# Redesigning a minibinder against a DUF4426 protein

The target is a DUF4426 domain-containing protein from Gammaproteobacteria, and the sequence shown may be just one domain of it. The binder is a 70-residue miniprotein with two helices and a trailing loop. All structures here, and all verdicts on whether a mutation helps, harms or preserves binding, come from computation rather than measurement.

Target sequence: MQKHKFKHTLLSLALLLCSLTALATDKPNQTDFERYTVRHVIFNSTFILPEIARSYGIKRSKYESLINVSVSELGQSGGLAVKLSGTSRNLLQQQKVLEFIEIKEQGTTYYLAPIKISGEEILHLHLSVVPEGEQAPLEVKFSQKVYSD

Starting binder: QNPDHFTKNLGDSLADFNQARKLYNMAIAEGKSKEEIERLKKEFEKKEKRFKKALKEYLGPGVDPDQFQQ

Structure prediction before any mutation:
Amino acid sequence: MQKHKFKHTLLSLALLLCSLTALATDKPNQTDFERYTVRHVIFNSTFILPEIARSYGIKRSKYESLINVSVSELGQSGGLAVKLSGTSRNLLQQQKVLEFIEIKEQGTTYYLAPIKISGEEILHLHLSVVPEGEQAPLEVKFSQKVYSD
Amino acid sequence: QNPDHFTKNLGDSLADFNQARKLYNMAIAEGKSKEEIERLKKEFEKKEKRFKKALKEYLGPGVDPDQFQQ
Repeated sequence: MQKHKFKHTLLSLALLLCSLTALATDKPNQTDFERYTVRHVIFNSTFILPEIARSYGIKRSKYESLINVSVSELGQSGGLAVKLSGTSRNLLQQQKVLEFIEIKEQGTTYYLAPIKISGEEILHLHLSVVPEGEQAPLEVKFSQKVYSD
Repeated sequence: QNPDHFTKNLGDSLADFNQARKLYNMAIAEGKSKEEIERLKKEFEKKEKRFKKALKEYLGPGVDPDQFQQ
């Protein structure tokens, strides 16, 4: 009798572990919520063409990265206008407030903020996103390694 | 256009770019042969170009093609 209960318990625990493993495989540049998707990427500001950087008042420097943020309804393309705020924190616990620029192009909206970097860093990002008509913010947390090349 | 496709392409190209950078930097630090360092430099530059292209596509068209045709 004990062996039959033990086998069923071990099988159930194994299934639970598989479920946890599946949940650990996520989308590193995307955070999904019930009704929205927040897409995010950090890249060095020198990757923006000089003409584009000039058009948006962006400093191109190996010591500055840009975070790009866009928000859509789940399963949709484009970008919604939202209330967006955020911080970056490095491994030395230095926290900076992100100063987002709103960019609207061809009916879509996205956001850019500069982040000063030094050499190679791991940045911890915390974003607060409030889509229009929503009361509670969508909280996005992710980490990304950045380079000052 | 499928938005998940652009996001996945961006993420994949960024990961490839960062891996190529790591291999190139490690090869220099470990004193690998000049042939190996040059090969890894070419891979790094190739992945950088692909990432820049993916990033440009991810940020959107930005320009109406009809405004620039003659």

The site spans the target's strands and a neighbouring helical stretch. Hydrophobic Val41, Phe43 and Phe47 lie within it, along with aromatic Tyr110 and Tyr147 and charged residues such as Arg39 and Asp149. At the outset, the binder's first helix touches target Arg39, Val41, Phe47, Tyr147 and Asp149, among others, while its second rests on Val41, Phe43 and Phe47.

Each trial mutates the parent, meaning the best design so far, and is compared with it. Mutations always refer to the binder.

## Trial 1: N18D and P61I

With N18D and P61I, the design is predicted to bind far better. In the first helix, Asp18 settles against target Tyr147, which Asn18 only brushed. In the loop, Pro61 had no stable partner, whereas Ile61 meets target Ile52. Replacing proline frees the backbone and supplies a branched hydrophobic group, either of which may help, though the binder also shifts position. Both mutations enter the parent.

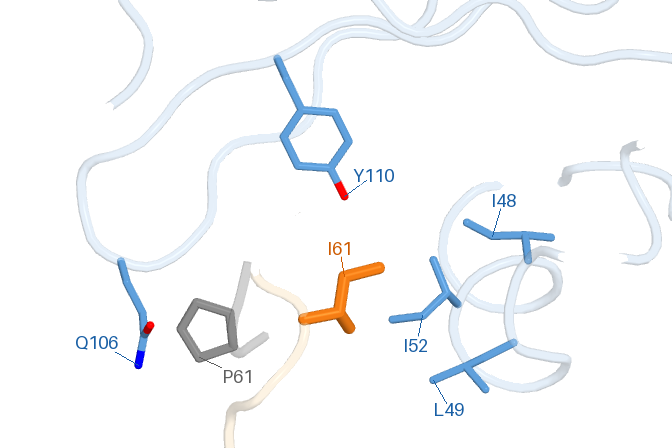
P61I near target Ile48, Leu49, Ile52 and Tyr110, with the old side chain gray, the new one orange and target residues blue, as in all close-ups. Only one of the repeated predictions is pictured each time, with dashes for its possible hydrogen bonds; some don't hold up in repeat predictions, and the text doesn't count them.

## Trial 2: D4L and L55R

The pair D4L and L55R scores far below the parent and is dropped. No reliable binding arrangement emerges. Asp4 had formed salt bridges with target Lys27 and Arg39 and a hydrogen bond with Gln30, none of which a leucine side chain can make. Leu55, in the second helix, had rested on target Phe43 and Phe47, where arginine would bring charge onto a greasy surface.

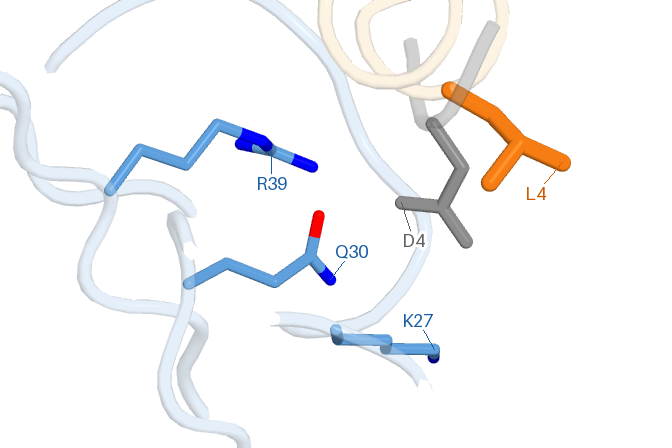
D4L beside target Lys27, Gln30 and Arg39, with the variant overlaid on the parent's pose.

## Trial 3: G11L and R21K

Combining G11L and R21K is predicted to be damaging, so neither is kept. Leu11 only grazes target Asn29, as glycine did. Lys21 stays on target Tyr147 but loses the salt bridge to Asp149, suggesting that positive charge cannot substitute for arginine's reach and shape. The binder shifts, gaining some packing while its Asp4 and Thr7 let go of target Arg39.

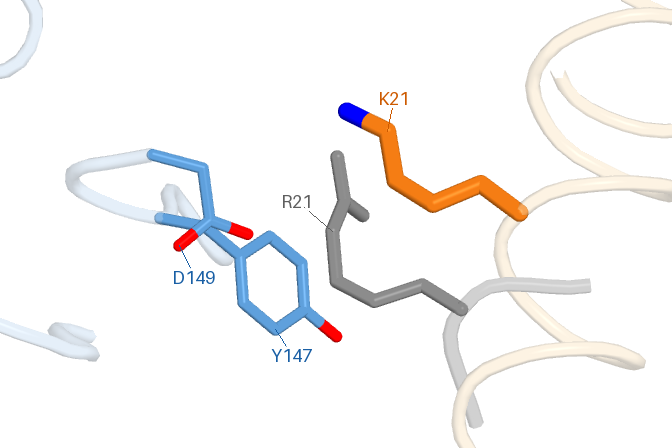
R21K with target Tyr147 and Asp149.

## Trial 4: L59F and G60P

L59F and G60P together score above the parent. Loop residue Leu59 had touched target Phe43 and Asn68; Phe59 keeps both and adds Ile48, Ile103, Tyr110 and Leu112. Its ring appears to fill this mostly hydrophobic pocket more completely. Pro60 leans on target Tyr110, where glycine had no steady contact, and may stiffen the loop. Binder Asp4 loses its bridge to target Arg39 and nears the like-charged Asp32, yet the pair carries forward.

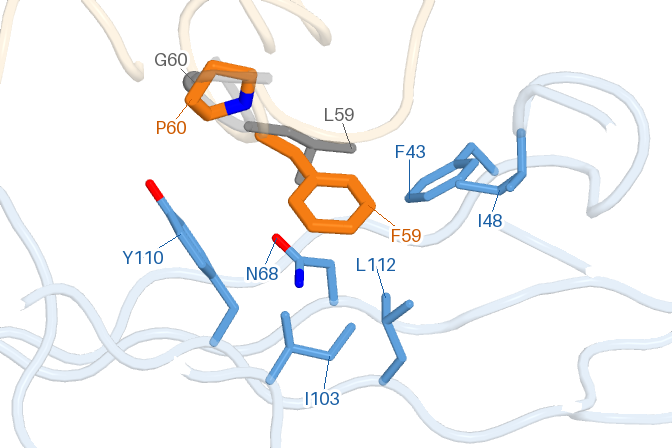
L59F and G60P among target Phe43, Ile48, Ile103, Tyr110 and Leu112.

## Trial 5: H5E, N25K and V63I

The variant carrying H5E, N25K and V63I is predicted to bind better and becomes the parent. Lys25, in the first helix, forms a salt bridge with target Glu120, where asparagine had no partner. In the loop, Val63 had scarcely reached target Phe47, while the longer Ile63 lies against both Phe43 and Phe47. Either gain could matter. Position 5 makes no steady target contact before or after.

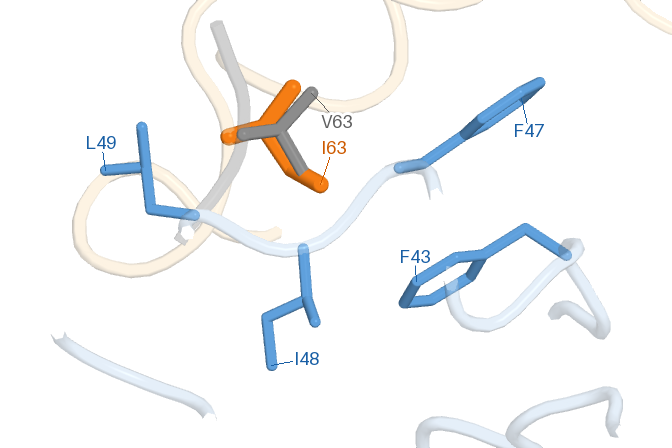
V63I beside target Phe43, Phe47, Ile48 and Leu49.

## Trial 6: R21A and K52R

With R21A and K52R, predicted binding is far worse, and the parent stands. Ala21 still touches target Tyr147 but cannot bridge to Asp149. Arg52 lies on target Phe47 much as lysine did, making position 21 the likelier culprit. Binder Phe17 and Ile63 also lose their hold on Phe47.

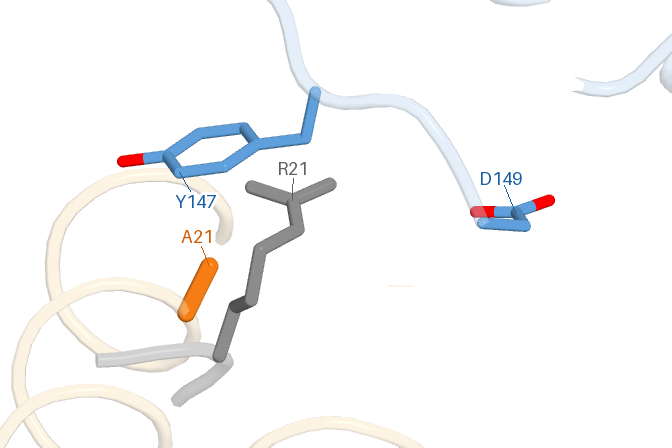
R21A with target Tyr147 and Asp149.

## Trial 7: F59W and D64K

F59W with D64K scores far below the parent and is set aside. The binder adopts a different pose. Trp59 retains target Phe43, Ile48 and Leu112 but exchanges Tyr110 for Ile52 and Ile58, so the larger ring may not fit the pocket as phenylalanine does. Lys64 gives up aspartate's contact with target Leu49 and only skims Tyr56.

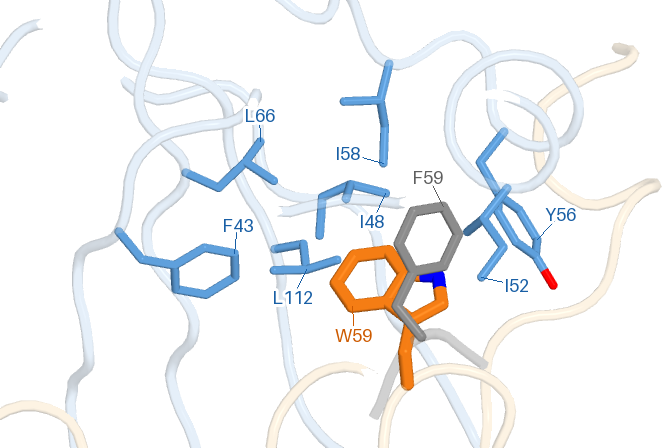
F59W near target Phe43, Ile48, Ile52 and Leu112, with the parent overlaid on the new pose.

## Trial 8: Y58R and Q69M

Introducing Y58R and Q69M is predicted to be highly damaging; neither is retained. Tyr58, in the second helix, had packed against target Arg39, His40, Val41 and Asn68 while hydrogen-bonding to the backbone of Arg39, His40 and Asn68. Arg58 abandons all this for target Tyr110, and the binder shifts. Gln69 had only marginal contacts and Met69 has no steady ones, so losing the tyrosine probably matters more.

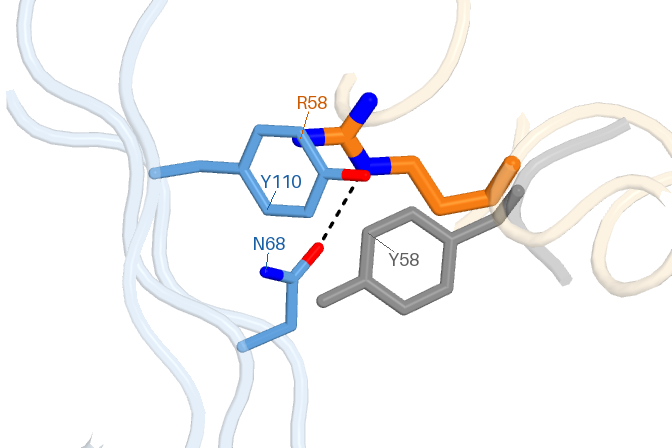
Y58R with target Asn68 and Tyr110, the parent overlaid on the new pose.

## Trial 9: F59N and I61K

The F59N and I61K variant is predicted to bind far worse and is discarded. Small, polar Asn59 leaves the hydrophobic pocket and hydrogen-bonds to target Tyr56 in a different pose. Lys61 stays near target Glu105 and Tyr110, the partners of Ile61, and makes a backbone hydrogen bond to Tyr110. These polar gains apparently cannot replace a buried ring.

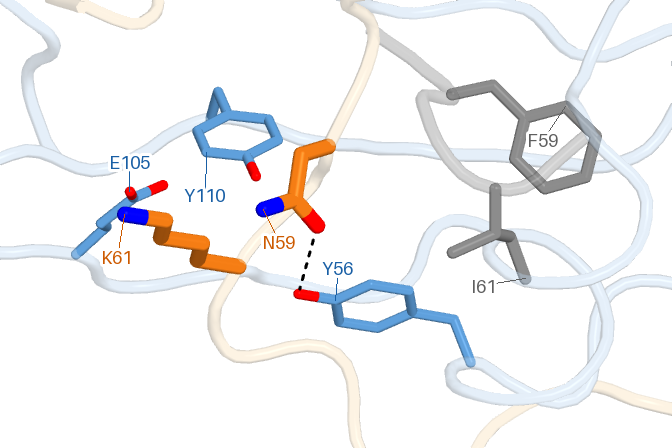
I61K and F59N near target Tyr56, Glu105 and Tyr110, with the parent overlaid on the new pose.

## Trial 10: R21D, E48H and Q67N

R21D, E48H and Q67N leave the design scoring far below the parent, which is kept. Asp21 loses the bridge to target Asp149 and sits near Glu120, trading attraction for likely repulsion. His48 only brushes target Phe47, on which glutamate had rested, and the shorter Asn67 loses target Leu49. Binder Phe17 and Phe51 also slip off target Phe47 and Phe43, respectively.

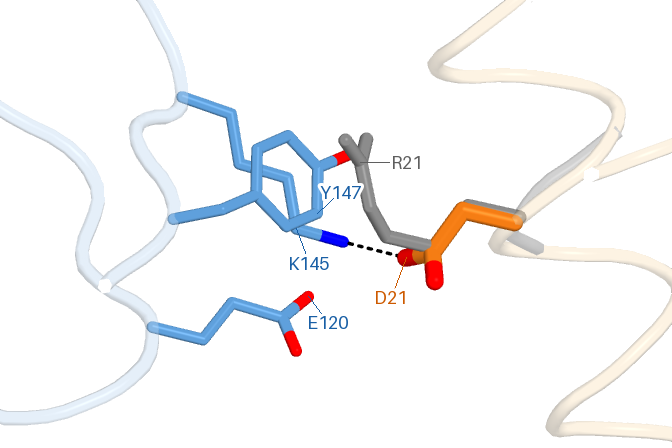
R21D near target Glu120, Lys145 and Tyr147, with the parent overlaid on the new pose.

## Trial 11: F59D and I63V

Pairing F59D with I63V is predicted to be severely damaging, and both are rejected. Asp59 hydrogen-bonds to target Asn68 and touches Tyr110 but loses Phe43, Ile48 and Leu112; a carboxylate is probably ill suited to such nonpolar neighbours. Restoring Val63 removes its packing on target Phe43 and leaves only a light touch on Phe47 and Leu49.

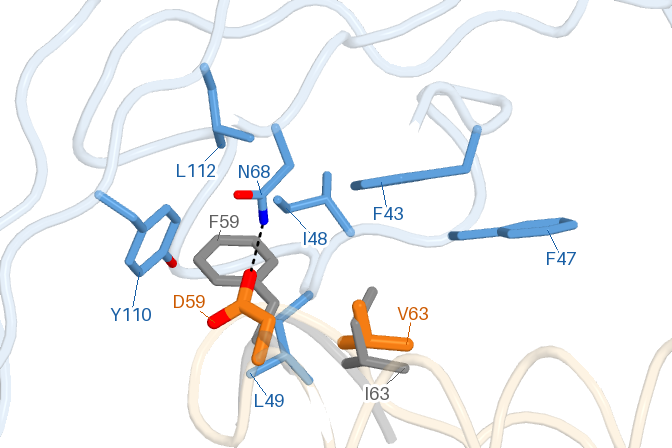
F59D and I63V among target Phe43, Phe47, Ile48, Asn68, Tyr110 and Leu112.

## Trial 12: F17L, L55D and Y58D

With F17L, L55D and Y58D, the design scores far below the parent and goes no further. Its placement is too uncertain to assign contacts. The mutations remove the ring that met target Phe47, put a charge where Leu55 met Phe43, and strip away Tyr58's packing and hydrogen bonds. Any of these could be costly.

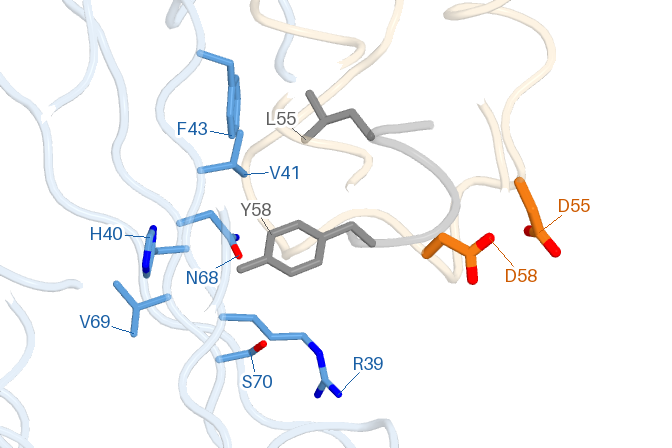
Y58D and L55D near target Arg39, Val41, Phe43 and Asn68, with the variant overlaid on the parent's pose.

## Trial 13: R21N, F51L and I61V

R21N, F51L and I61V are together predicted to bind far worse, leaving the parent unchanged. The variant finds no dependable pose. Neutral asparagine cannot form Arg21's salt bridge, leucine is smaller than the Phe51 ring that spanned target Val41, Phe43 and Phe47, and valine shortens the side chain facing Glu105 and Tyr110. Their individual costs cannot be separated.

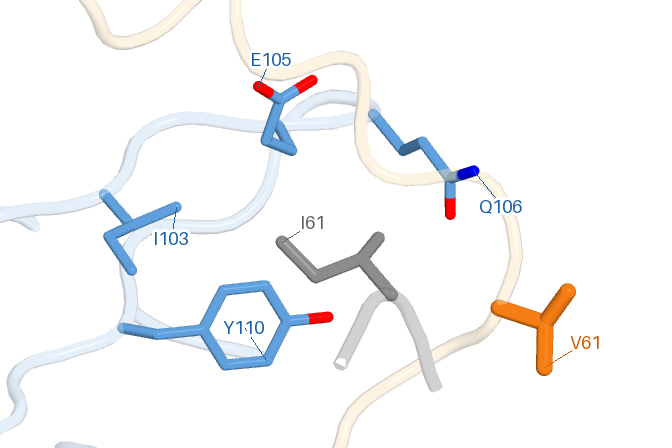
I61V near target Ile103, Glu105 and Tyr110, with the variant overlaid on the parent's pose.

## Trial 14: K25Y and L55Y

The combination of K25Y and L55Y scores far below the parent and is not adopted. Again the complex cannot be placed with confidence. Tyrosine at 25 forfeits the charge that paired with target Glu120. At 55, it may be too bulky or polar for leucine's place against target Phe43.

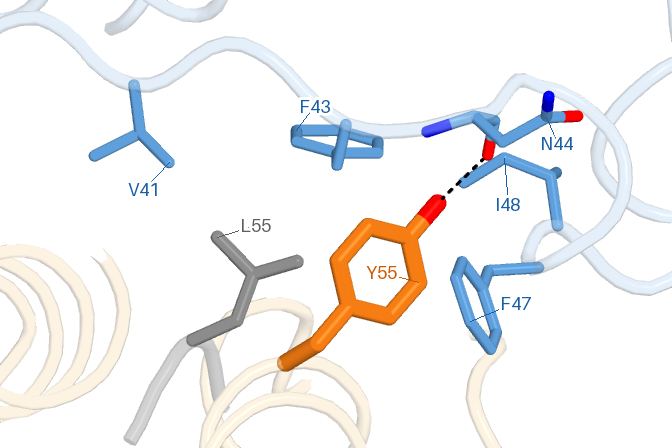
L55Y near target Val41, Phe43, Phe47 and Ile48.

## Trial 15: T7F and F59G

T7F plus F59G is predicted to be very damaging, so the parent remains. Phe7, in the first helix, still lies against target Asn29 and Gln30 but cannot make threonine's hydrogen bonds to Gln30 and Arg39. Gly59 vacates the pocket. Neighbouring binder Tyr58 loses target Val41 and its bonds to the Arg39 and His40 backbone, hinting that positions 58 and 59 support each other.

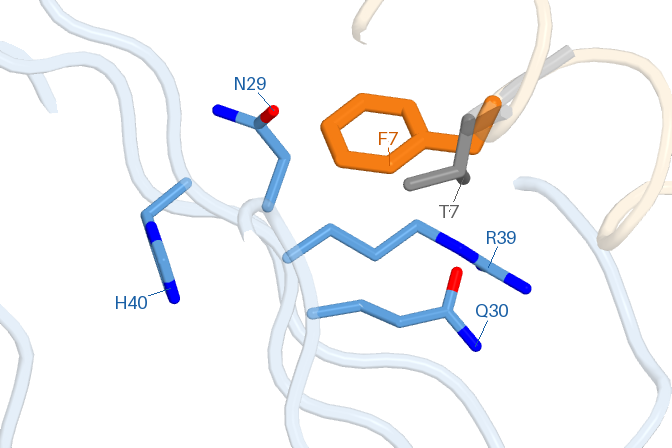
T7F beside target Asn29, Gln30, Arg39 and His40.

## Trial 16: L14H, L55W and Y58L

With L14H, L55W and Y58L, the binder is predicted to bind far worse, and the variant is dropped. No trustworthy pose results. Leu14 had only grazed target Asn29 and Gln144, so the other positions are stronger suspects. Tryptophan may crowd target Phe43, while Leu58 lacks tyrosine's reach and hydrogen-bonding hydroxyl.

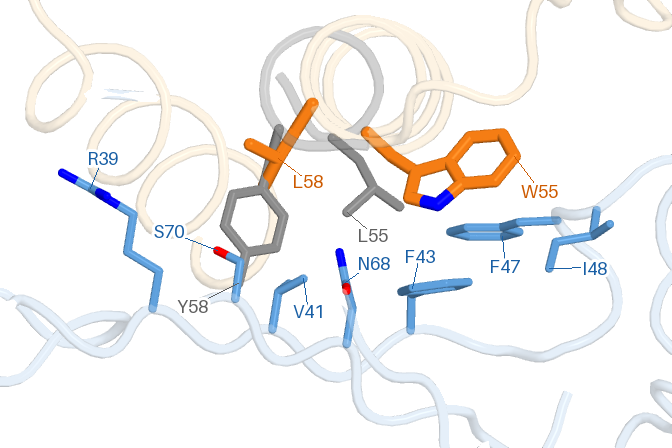
Y58L and L55W near target Arg39, Val41, Phe43, Phe47 and Asn68.

## Trial 17: P3K, D18A and Y58T

The set P3K, D18A and Y58T scores far below the parent and is discarded. Lys3 keeps target Ser77 but loses Gln76, and Ala18 scarcely reaches Tyr147. Thr58 has a hydroxyl yet makes no steady contact, presumably because it is too short. Binder Phe59 also loses target Phe43, Tyr110 and Leu112, again suggesting that the two aromatic neighbours work together.

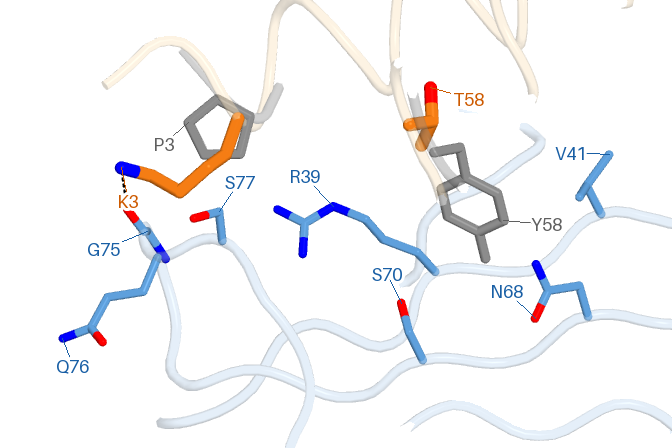
Y58T and P3K with target Arg39, Val41, Asn68, Gln76 and Ser77.

## Trial 18: R21E and D64G

Making R21E and D64G is predicted to be strongly damaging, and neither carries forward. Glu21 only grazes target Asp149, whose negative charge it now shares, and loses Tyr147. Gly64 no longer contacts target Leu49. As the binder shifts, its Asp18 leaves Tyr147 and its Tyr58 loses the backbone bonds to target Arg39 and His40.

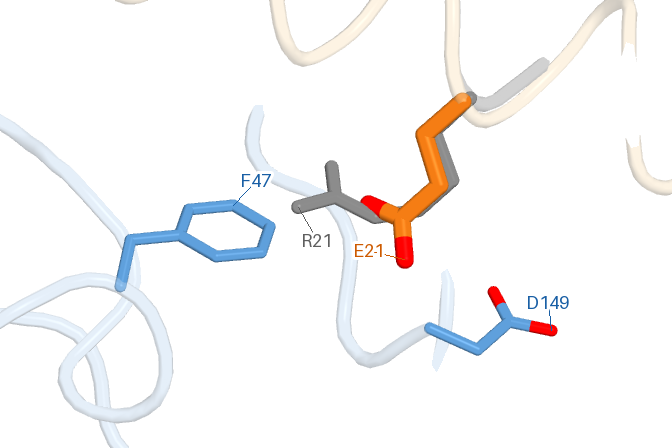
R21E with target Phe47 and Asp149, the parent overlaid on the new pose.

## Trial 19: D4E, R21H and Y58E

The D4E, R21H and Y58E variant is predicted to bind far worse and is rejected. Glu4 keeps the salt bridge to target Lys27 but not the hydrogen bond to Gln30. His21 still meets target Tyr147 and Asp149, with a hydrogen bond replacing the salt bridge. Glu58 pairs with target Arg39, which apparently does not compensate for tyrosine's packing and backbone bonds. Binder Phe17 and Phe59 lose target Phe47 and Phe43, respectively.

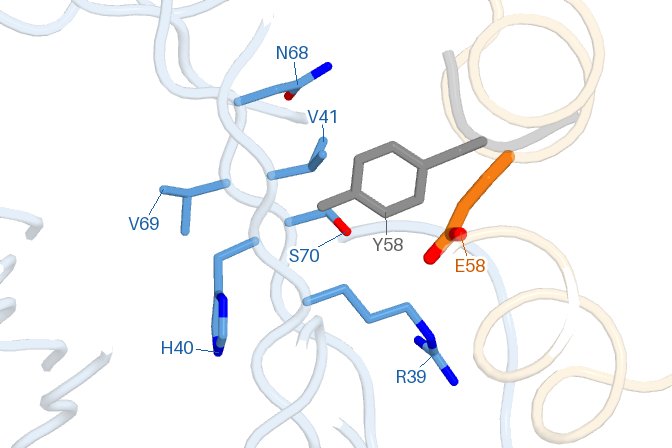
Y58E near target Arg39, His40, Val41 and Asn68.

## What this target wants from a binder

The best design comes from trial 5 and carries H5E, N18D, N25K, L59F, G60P, P61I and V63I. It is predicted to bind far better than the starting binder, with a confidently modelled interface.

Final binder: QNPDEFTKNLGDSLADFDQARKLYKMAIAEGKSKEEIERLKKEFEKKEKRFKKALKEYFPIGIDPDQFQQ

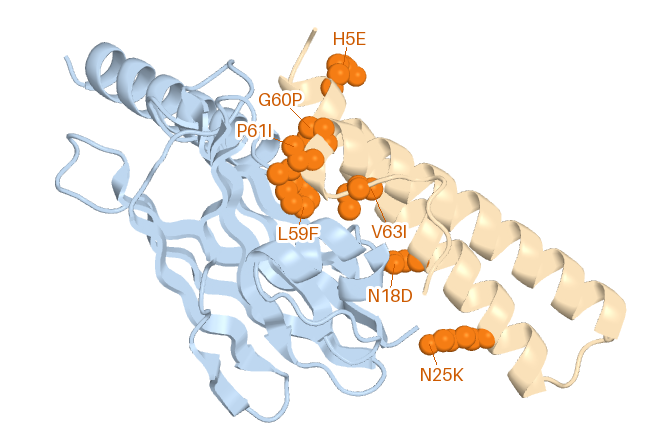
The whole final complex, with the target pale blue, the binder pale orange and side chains that differ from the start shown as orange spheres.

Every trial changed several residues, so preferences at single positions are inferences. The predictions favor a hydrophobic centre, with binder Phe17, Phe51, Leu55 and Ile63 covering the target patch formed by Val41, Phe43 and Phe47. Beside it they favor tyrosine at 58, whose ring and hydroxyl suit the target strands around Val41 and Asn68, and phenylalanine at 59, in the pocket of target Phe43, Ile48, Tyr110 and Leu112. Binder Pro60 and Ile61 extend the packing over Tyr110.

Along the first helix, the favored residues complement polar partners: Asp4 with target Lys27 and Gln30, Thr7 with Gln30 and Arg39, Asp18 against Tyr147, Arg21 with Asp149, and Lys25 with Glu120.

The predictions argue against charged or bulky aromatic residues at 55, against tiny, polar or oversized ones at 59, and against replacing Tyr58. They also disfavor replacing Arg21, whether with an acid, a neutral residue or even lysine. In these models, a new hydrogen bond or salt bridge does not make up for losing a well-fitted aromatic ring.